# Substitutions in a helical minibinder against bacterial SufA

The target was SufA, a bacterial iron-sulfur cluster assembly protein. Its binding site combined an aromatic-rich segment near the amino terminus, a largely nonpolar helical patch, neighboring strands and an acidic loop.

Target sequence: MDMHSGTFNPQDFAWQGLTLTPAAAIHIRELVAKQPGMVGVRLGVKQTGCAGFGYVLDSVSEPDKDDLLFEHDGAKLFVPLQAMPFIDGTEVDFVREGLNQIFKFHNPKAQNECGCGESFGV

Starting binder sequence: SPEIEEEIVFLKHALAYLRRLKARMDRFEREEGGRMSPGDKRELARLKAINARMAYKVRVKLEALLQ

Computed backbone of the complex, before any changes:
Amino acid sequence: MDMHSGTFNPQDFAWQGLTLTPAAAIHIRELVAKQPGMVGVRLGVKQTGCAGFGYVLDSVSEPDKDDLLFEHDGAKLFVPLQAMPFIDGTEVDFVREGLNQIFKFHNPKAQNECGCGESFGV
Amino acid sequence: SPEIEEEIVFLKHALAYLRRLKARMDRFEREEGGRMSPGDKRELARLKAINARMAYKVRVKLEALLQ
């Protein structure tokens, strides 16, 4: 017997969470291995004067107890609760651009990303 | 300070989001609760408890900054 309405899907009511590509996870593990006391990275947001909001990525040694933790392939990504409405669902990637290797953020909530992916509008 | 003002803005947005999500869960429960399996009811209750805990943490942080 099929249910015609009211099918419960828990994904409709949960934070989607953030993900790491395999490349991002590998690079985070490399950073952690190189830096004594580092356990992962923290992705937050800041206001910018022109573009609205920017990503802030910091190393983490002592995580905030209230931060959310997303773990992929042994890499730890911490996120402040207040950032989630802006960046929930973001995929964190790590790519080579020319001579540099940088993190990129693919955020489904972003409307006006810069070419480098370091800022966005909502 | 500008950092504190920014955190207040983000905390207010987070609280508003959590309140909207609670309202969606409460509405779903009102409209569809009679058709939910016991397992689905337990999972919805779990999600509501997580939401309440997160909202509490956000409110406490916000209240501390507004003092």

The 67-residue binder presented two helices to this site. Each variant was compared with the working design, meaning the best design up to that point. All structures and outcomes were computed, and none was measured experimentally.

## 1. Leu47Pro

Binder Leu47, in helix 2, rested against target Pro10 and was replaced with proline. Predicted affinity fell sharply relative to the working design. No reliable pose was obtained, but proline lacks a backbone amide hydrogen and probably disturbed the helix while also removing leucine's nonpolar contact.

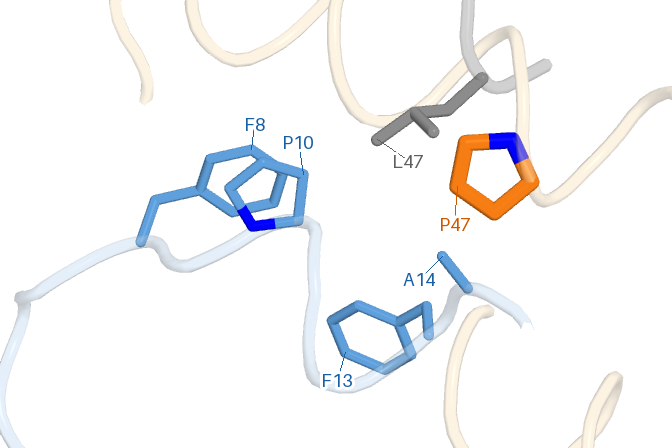
Leu47Pro is shown with the old side chain in gray, the new one in orange, and target Phe8, Pro10, Phe13 and Ala14 in blue. In every panel, a dashed line is a polar contact in that particular model; the text follows the consensus of the predictions, so the two can differ.

## 2. Arg24Met

Methionine replaced binder Arg24 in helix 1, which hydrogen-bonded to the backbone of target Asp12 and lay against target Phe13. With Arg24Met, predicted binding came out weaker. The variant could not be placed with confidence. Methionine's side chain cannot donate a hydrogen bond, which may account for the loss.

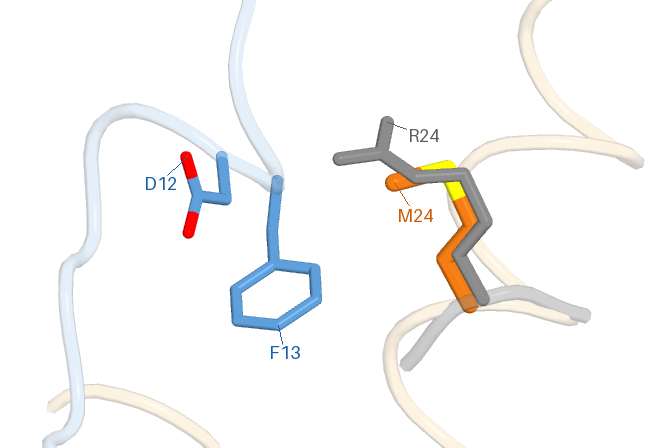
Arg24Met is shown beside target Asp12 and Phe13.

## 3. Ala14Val

Binder Ala14, in helix 1, sat against target Gln82 and Pro85. Grafting Ala14Val onto the working design loosened its modelled grip. The resulting pose was uncertain, but the branched valine may have crowded a spot where the helix closely approached the target.

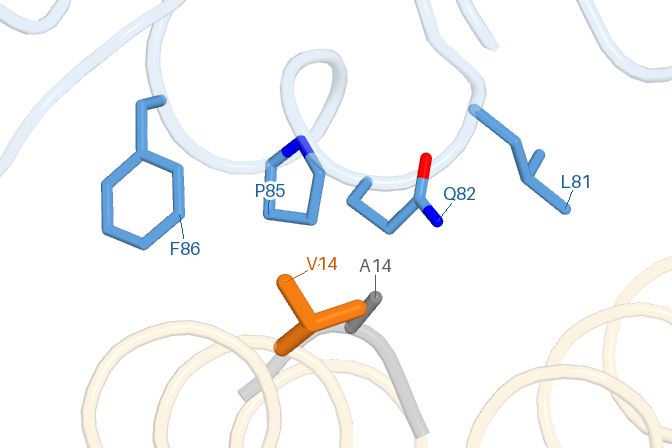
Ala14Val is shown with target Leu81, Gln82, Pro85 and Phe86.

## 4. Lys61Asn

Binder Lys61, in helix 2, formed a salt bridge with target Asp64. Taken on its own, Lys61Asn appeared to disfavor binding in the prediction. No dependable structure emerged. The short, neutral asparagine plausibly lacked the reach and charge suited to the acidic loop, and it is also less favorable in helices.

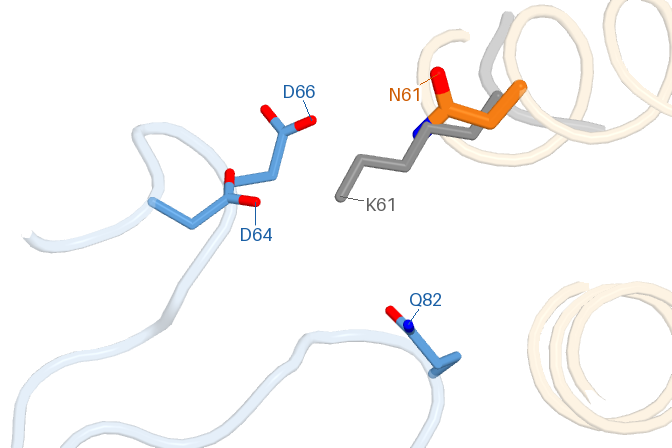
Lys61Asn is shown near target Asp64, Asp66 and Gln82.

## 5. Lys57Gln

Binder Lys57, in helix 2, touched target Leu81 and formed a salt bridge with target Asp66. In the case of Lys57Gln, computed binding worsened. Although the binding geometry was unresolved, the loss of a positive charge beside the acidic loop was a likely cause.

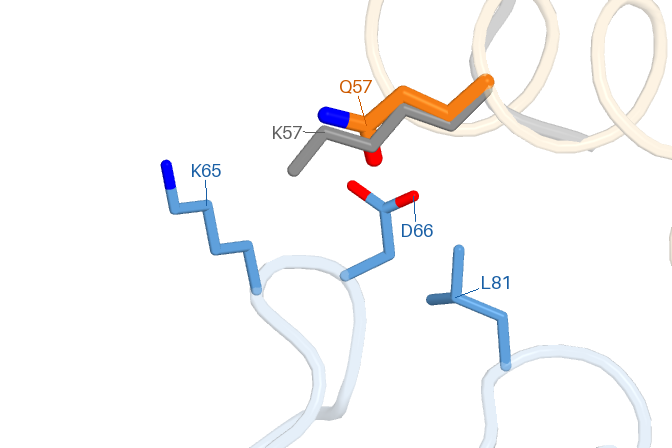
Lys57Gln is overlaid on the earlier design's pose, with target Lys65, Asp66 and Leu81.

## 6. Leu47Lys

Lysine replaced binder Leu47, the helix 2 partner of target Pro10. Predicted engagement of the target waned markedly, and no convincing pose was found. A charged group was probably ill suited to this nonpolar surface. Together with the proline variant, this suggested a need for a hydrophobic, helix-compatible residue.

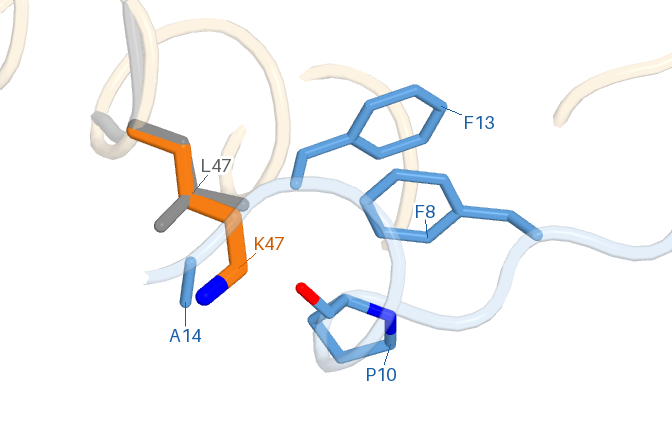
Leu47Lys is overlaid on the earlier design's pose, with target Phe8, Pro10, Phe13 and Ala14.

## 7. Val58Leu

Binder Val58, in helix 2, contacted target Leu81. Following Val58Leu, predicted affinity increased greatly, and the variant became the working design. Leucine kept that contact and also reached target Gln82. The added contact need not have been the cause: valine branches at its beta carbon and fits helices poorly, so its removal may have helped this segment settle against the target.

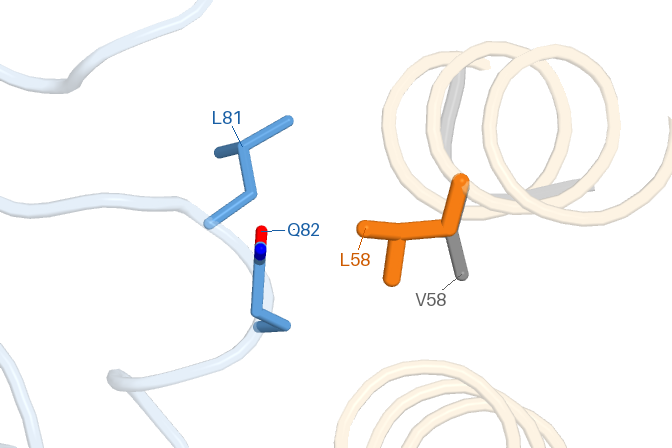
Val58Leu is shown with target Leu81 and Gln82.

## 8. Tyr17His

Binder Tyr17, in helix 1, lay against target Trp15 and Pro85. With Tyr17His, modelled binding came out stronger, and the substitution was carried forward. Histidine touched the same residues, so the contacts did not explain the gain. Its smaller ring may have been easier to accommodate.

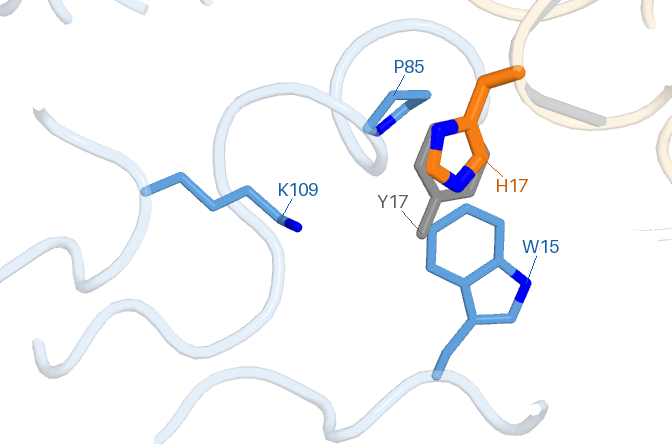
Tyr17His is shown beside target Trp15, Pro85 and Lys109.

## 9. Met25Tyr

Binder Met25, in helix 1, leaned on target Phe13. Introducing Met25Tyr into the working design severely loosened its predicted grip and left no trustworthy pose. Binder Leu21, Arg24 and Phe28 also surrounded that target ring, and a rigid, bulky tyrosine probably could not fit where the flexible methionine had.

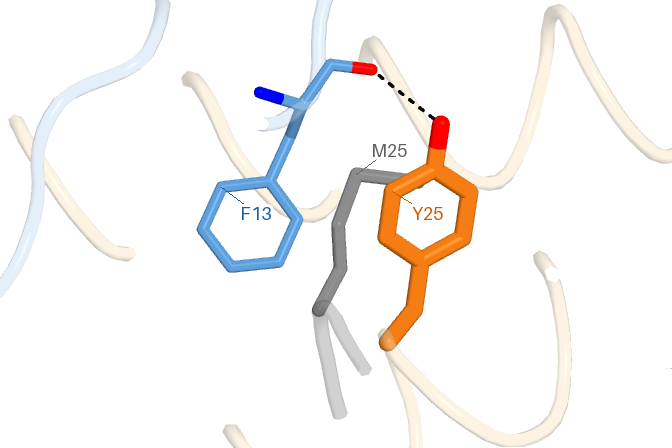
Met25Tyr is shown next to target Phe13.

## 10. Leu58Ala

Binder Leu58 contacted target Leu81 and Gln82. Taken on its own, Leu58Ala appeared about neutral for predicted binding, and leucine was retained. Alanine only grazed target Leu81. Binder Met54 shifted from target Leu81 to Leu68, and binder Lys57 lost its salt bridge to target Asp66. Because alanine and leucine both favor helices, the earlier gain at this position probably owed more to removing valine than to adding bulk.

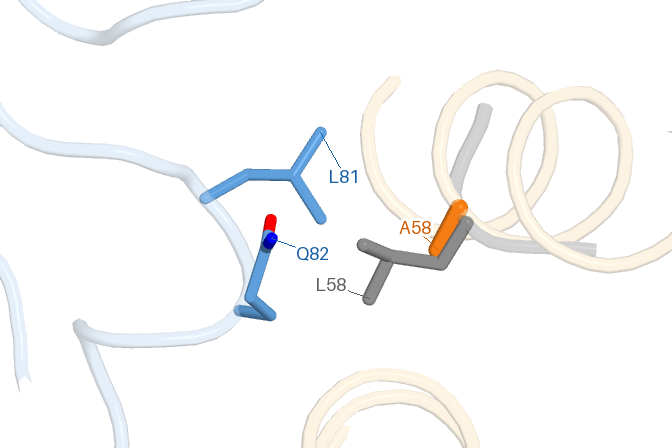
Leu58Ala is shown with target Leu81 and Gln82.

## 11. Phe10Ile

Binder Phe10, in helix 1, spread across target Val45, Lys46, Gln47, Phe53, Gln82 and Phe86. For Phe10Ile, computed binding improved, and the substitution joined the working design. Isoleucine kept only the contacts with target Val45, Gln82 and Phe86, and binder Lys61 lost its salt bridge to target Asp64. These losses did not explain the improvement, though a more compact side chain may have let the helix seat better.

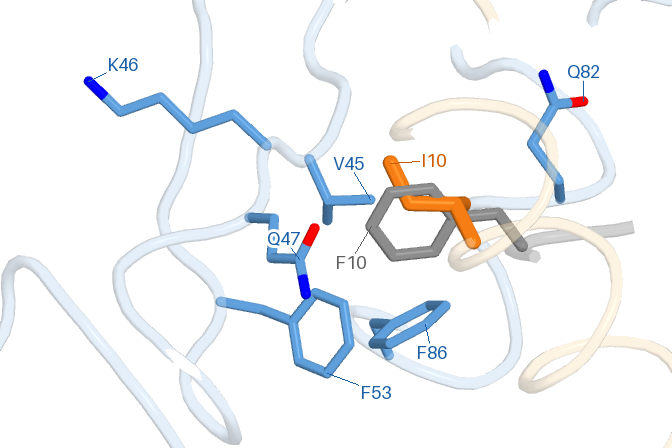
Phe10Ile is shown among target Val45, Lys46, Gln47, Phe53, Gln82 and Phe86.

## 12. Val9Asn

Asparagine replaced binder Val9, which touched target Gln47 from helix 1. Predicted engagement persisted essentially unchanged, so valine stayed. Asparagine hydrogen-bonded to the same glutamine, apparently trading a nonpolar contact for a polar one of similar worth.

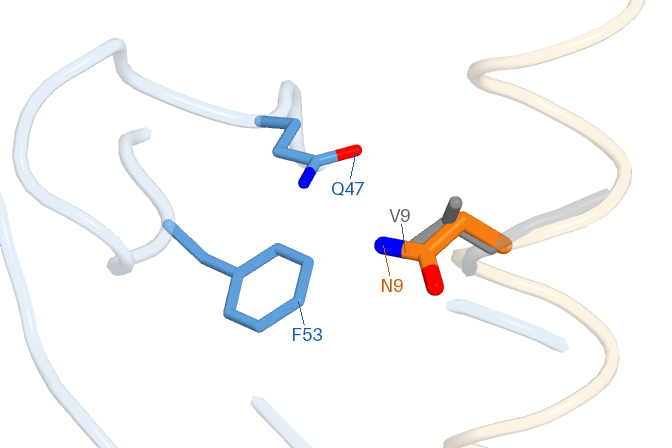
Val9Asn is shown near target Gln47 and Phe53.

## 13. Met54Phe

Binder Met54, in helix 2, lay against target Trp15 and Leu81. Following Met54Phe, predicted affinity decreased. Phenylalanine kept both partners and added target Leu68, but binder His17 lost contact with target Trp15. The rigid ring may have disturbed the way the two helices shared that tryptophan.

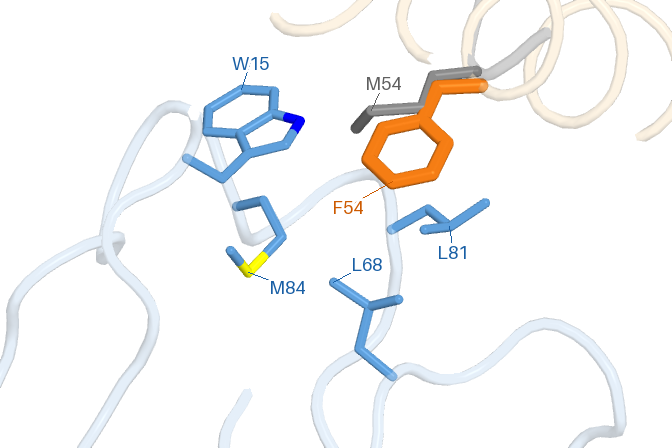
Met54Phe is shown with target Trp15, Leu68, Leu81 and Met84.

## 14. Lys57Arg

Binder Lys57 paired with target Asp66 and touched target Leu81. With Lys57Arg, modelled binding came out about equal to that of the working design, which kept lysine. Arginine preserved both interactions. Binder Lys61 gained salt bridges to target Asp64 and Asp66, while binder His17 lost contact with target Trp15. Set beside the glutamine variant, this suggested that positive charge mattered more than the residue supplying it.

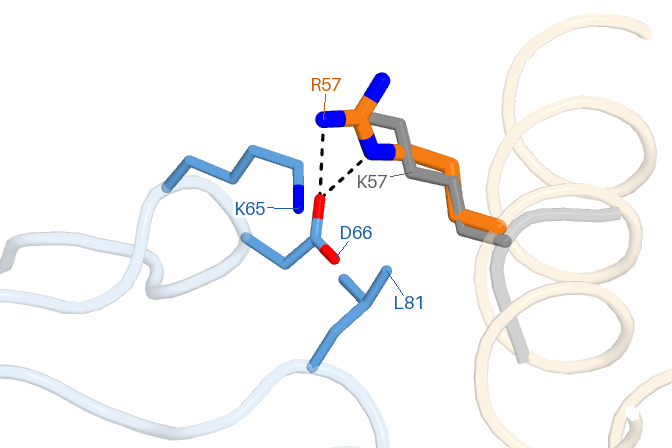
Lys57Arg is shown beside target Lys65, Asp66 and Leu81.

## 15. Lys61Arg

In the working design, binder Lys61 now hydrogen-bonded to target Gln82. Grafting on Lys61Arg left the predicted grip essentially unchanged, and the substitution was not adopted. Arginine made only marginal contact with the glutamine. The hydrogen bond therefore seemed dispensable when a long, basic side chain remained.

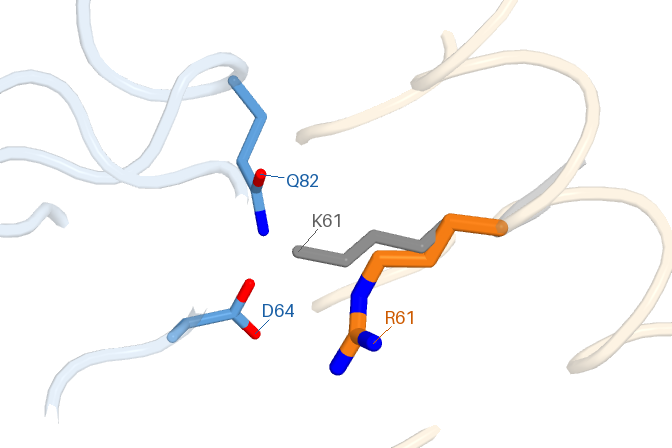
Lys61Arg is shown with target Asp64 and Gln82.

## 16. Arg35Ala

Binder Arg35, at the end of helix 1, hydrogen-bonded to target Ser5. By itself, Arg35Ala appeared neutral for computed binding and was not carried forward. Alanine made no persistent contact with the target, suggesting that this bond at the edge of the site contributed little.

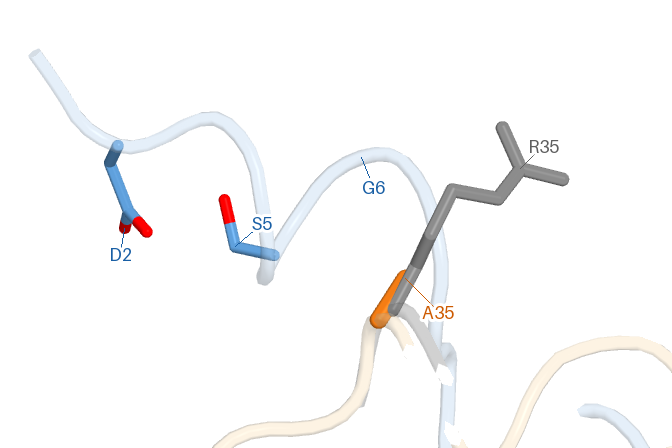
Arg35Ala is shown near target Asp2, Ser5 and Gly6.

## 17. Leu11Phe

Binder Leu11, in helix 1, touched target Gln82. As for Leu11Phe, predicted binding stayed about where it was, and leucine was kept. Phenylalanine maintained the contact. Binder Ile10 reached target Lys46, and binder Lys61 paired with target Asp64 and touched Asp66. Meanwhile, binder Glu6 lost its contact with target Lys46 and its hydrogen bond to the backbone of target Gln47. These changes may have offset one another.

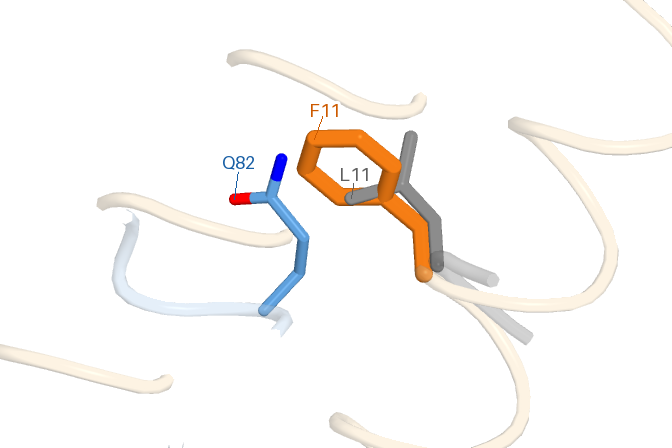
Leu11Phe is shown next to target Gln82.

## 18. Val9Ala

Binder Val9, lying against target Gln47, was shortened to alanine. Modelled engagement held roughly steady, and valine was again retained. Alanine scarcely reached the glutamine, which implied, as the asparagine variant had, that little depended on valine's contact.

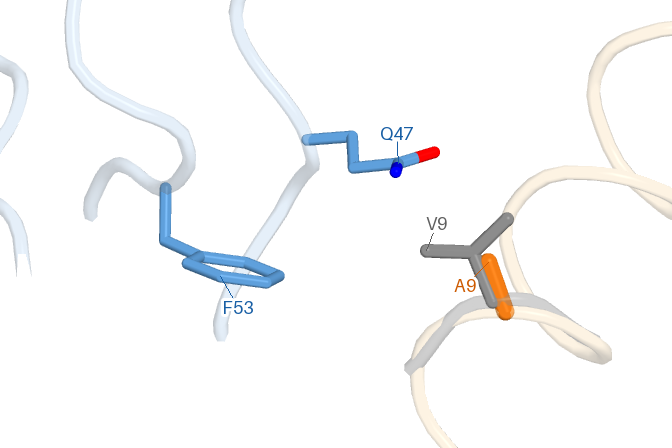
Val9Ala is shown with target Gln47 and Phe53.

## 19. Phe28Tyr

Binder Phe28, in helix 1, nestled against target Phe8 and Phe13. Following Phe28Tyr, predicted affinity was approximately maintained, and the working design was left as it stood. Tyrosine kept both aromatic contacts, so the ring probably did the work and the hydroxyl was simply tolerated.

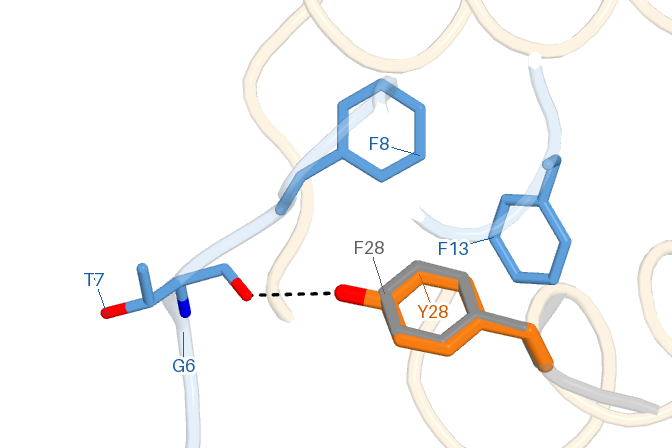
Phe28Tyr is shown with target Gly6, Thr7, Phe8 and Phe13.

## The resulting design

The best design overall was variant 11, which carried Phe10Ile, Tyr17His and Val58Leu. It was predicted to bind far better than the starting design, and its interface was modelled with confidence.

Final binder sequence: SPEIEEEIVILKHALAHLRRLKARMDRFEREEGGRMSPGDKRELARLKAINARMAYKLRVKLEALLQ

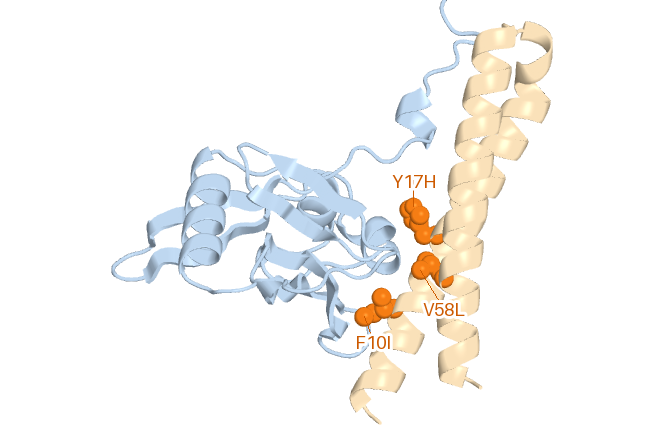
The final complex is shown with the target in pale blue, the binder in pale orange, and the side chains introduced by Phe10Ile, Tyr17His and Val58Leu as orange spheres.

## What SufA wants from a binder

The predictions favored close nonpolar coverage of the target's amino-terminal segment. This came from binder Leu47 against target Pro10 and Ala14, flexible methionines at binder positions 25 and 54 against target Phe13 and Trp15, respectively, and an aromatic ring at binder position 28 against target Phe8 and Phe13. Binder Arg24 added a hydrogen bond to the target backbone and was preferred over methionine.

Around the target's helical patch from Leu81 to Phe86, fit appeared to matter more than size. The favored binder residues were isoleucine at position 10, alanine at 14, histidine at 17, and a helix-favoring leucine or alanine at 58. Near target Asp64 and Asp66, lysine or arginine was favored at binder positions 57 and 61, although individual salt bridges came and went without tracking the outcome. Binder positions 9, 11 and 35 tolerated the substitutions tried.

The predictions argued most strongly against proline or lysine at binder position 47, tyrosine at 25 and valine at 58. They also disfavored valine at 14, phenylalanine at 10 or 54, tyrosine at 17, and the neutral replacements tried for the basic residues at 24, 57 and 61.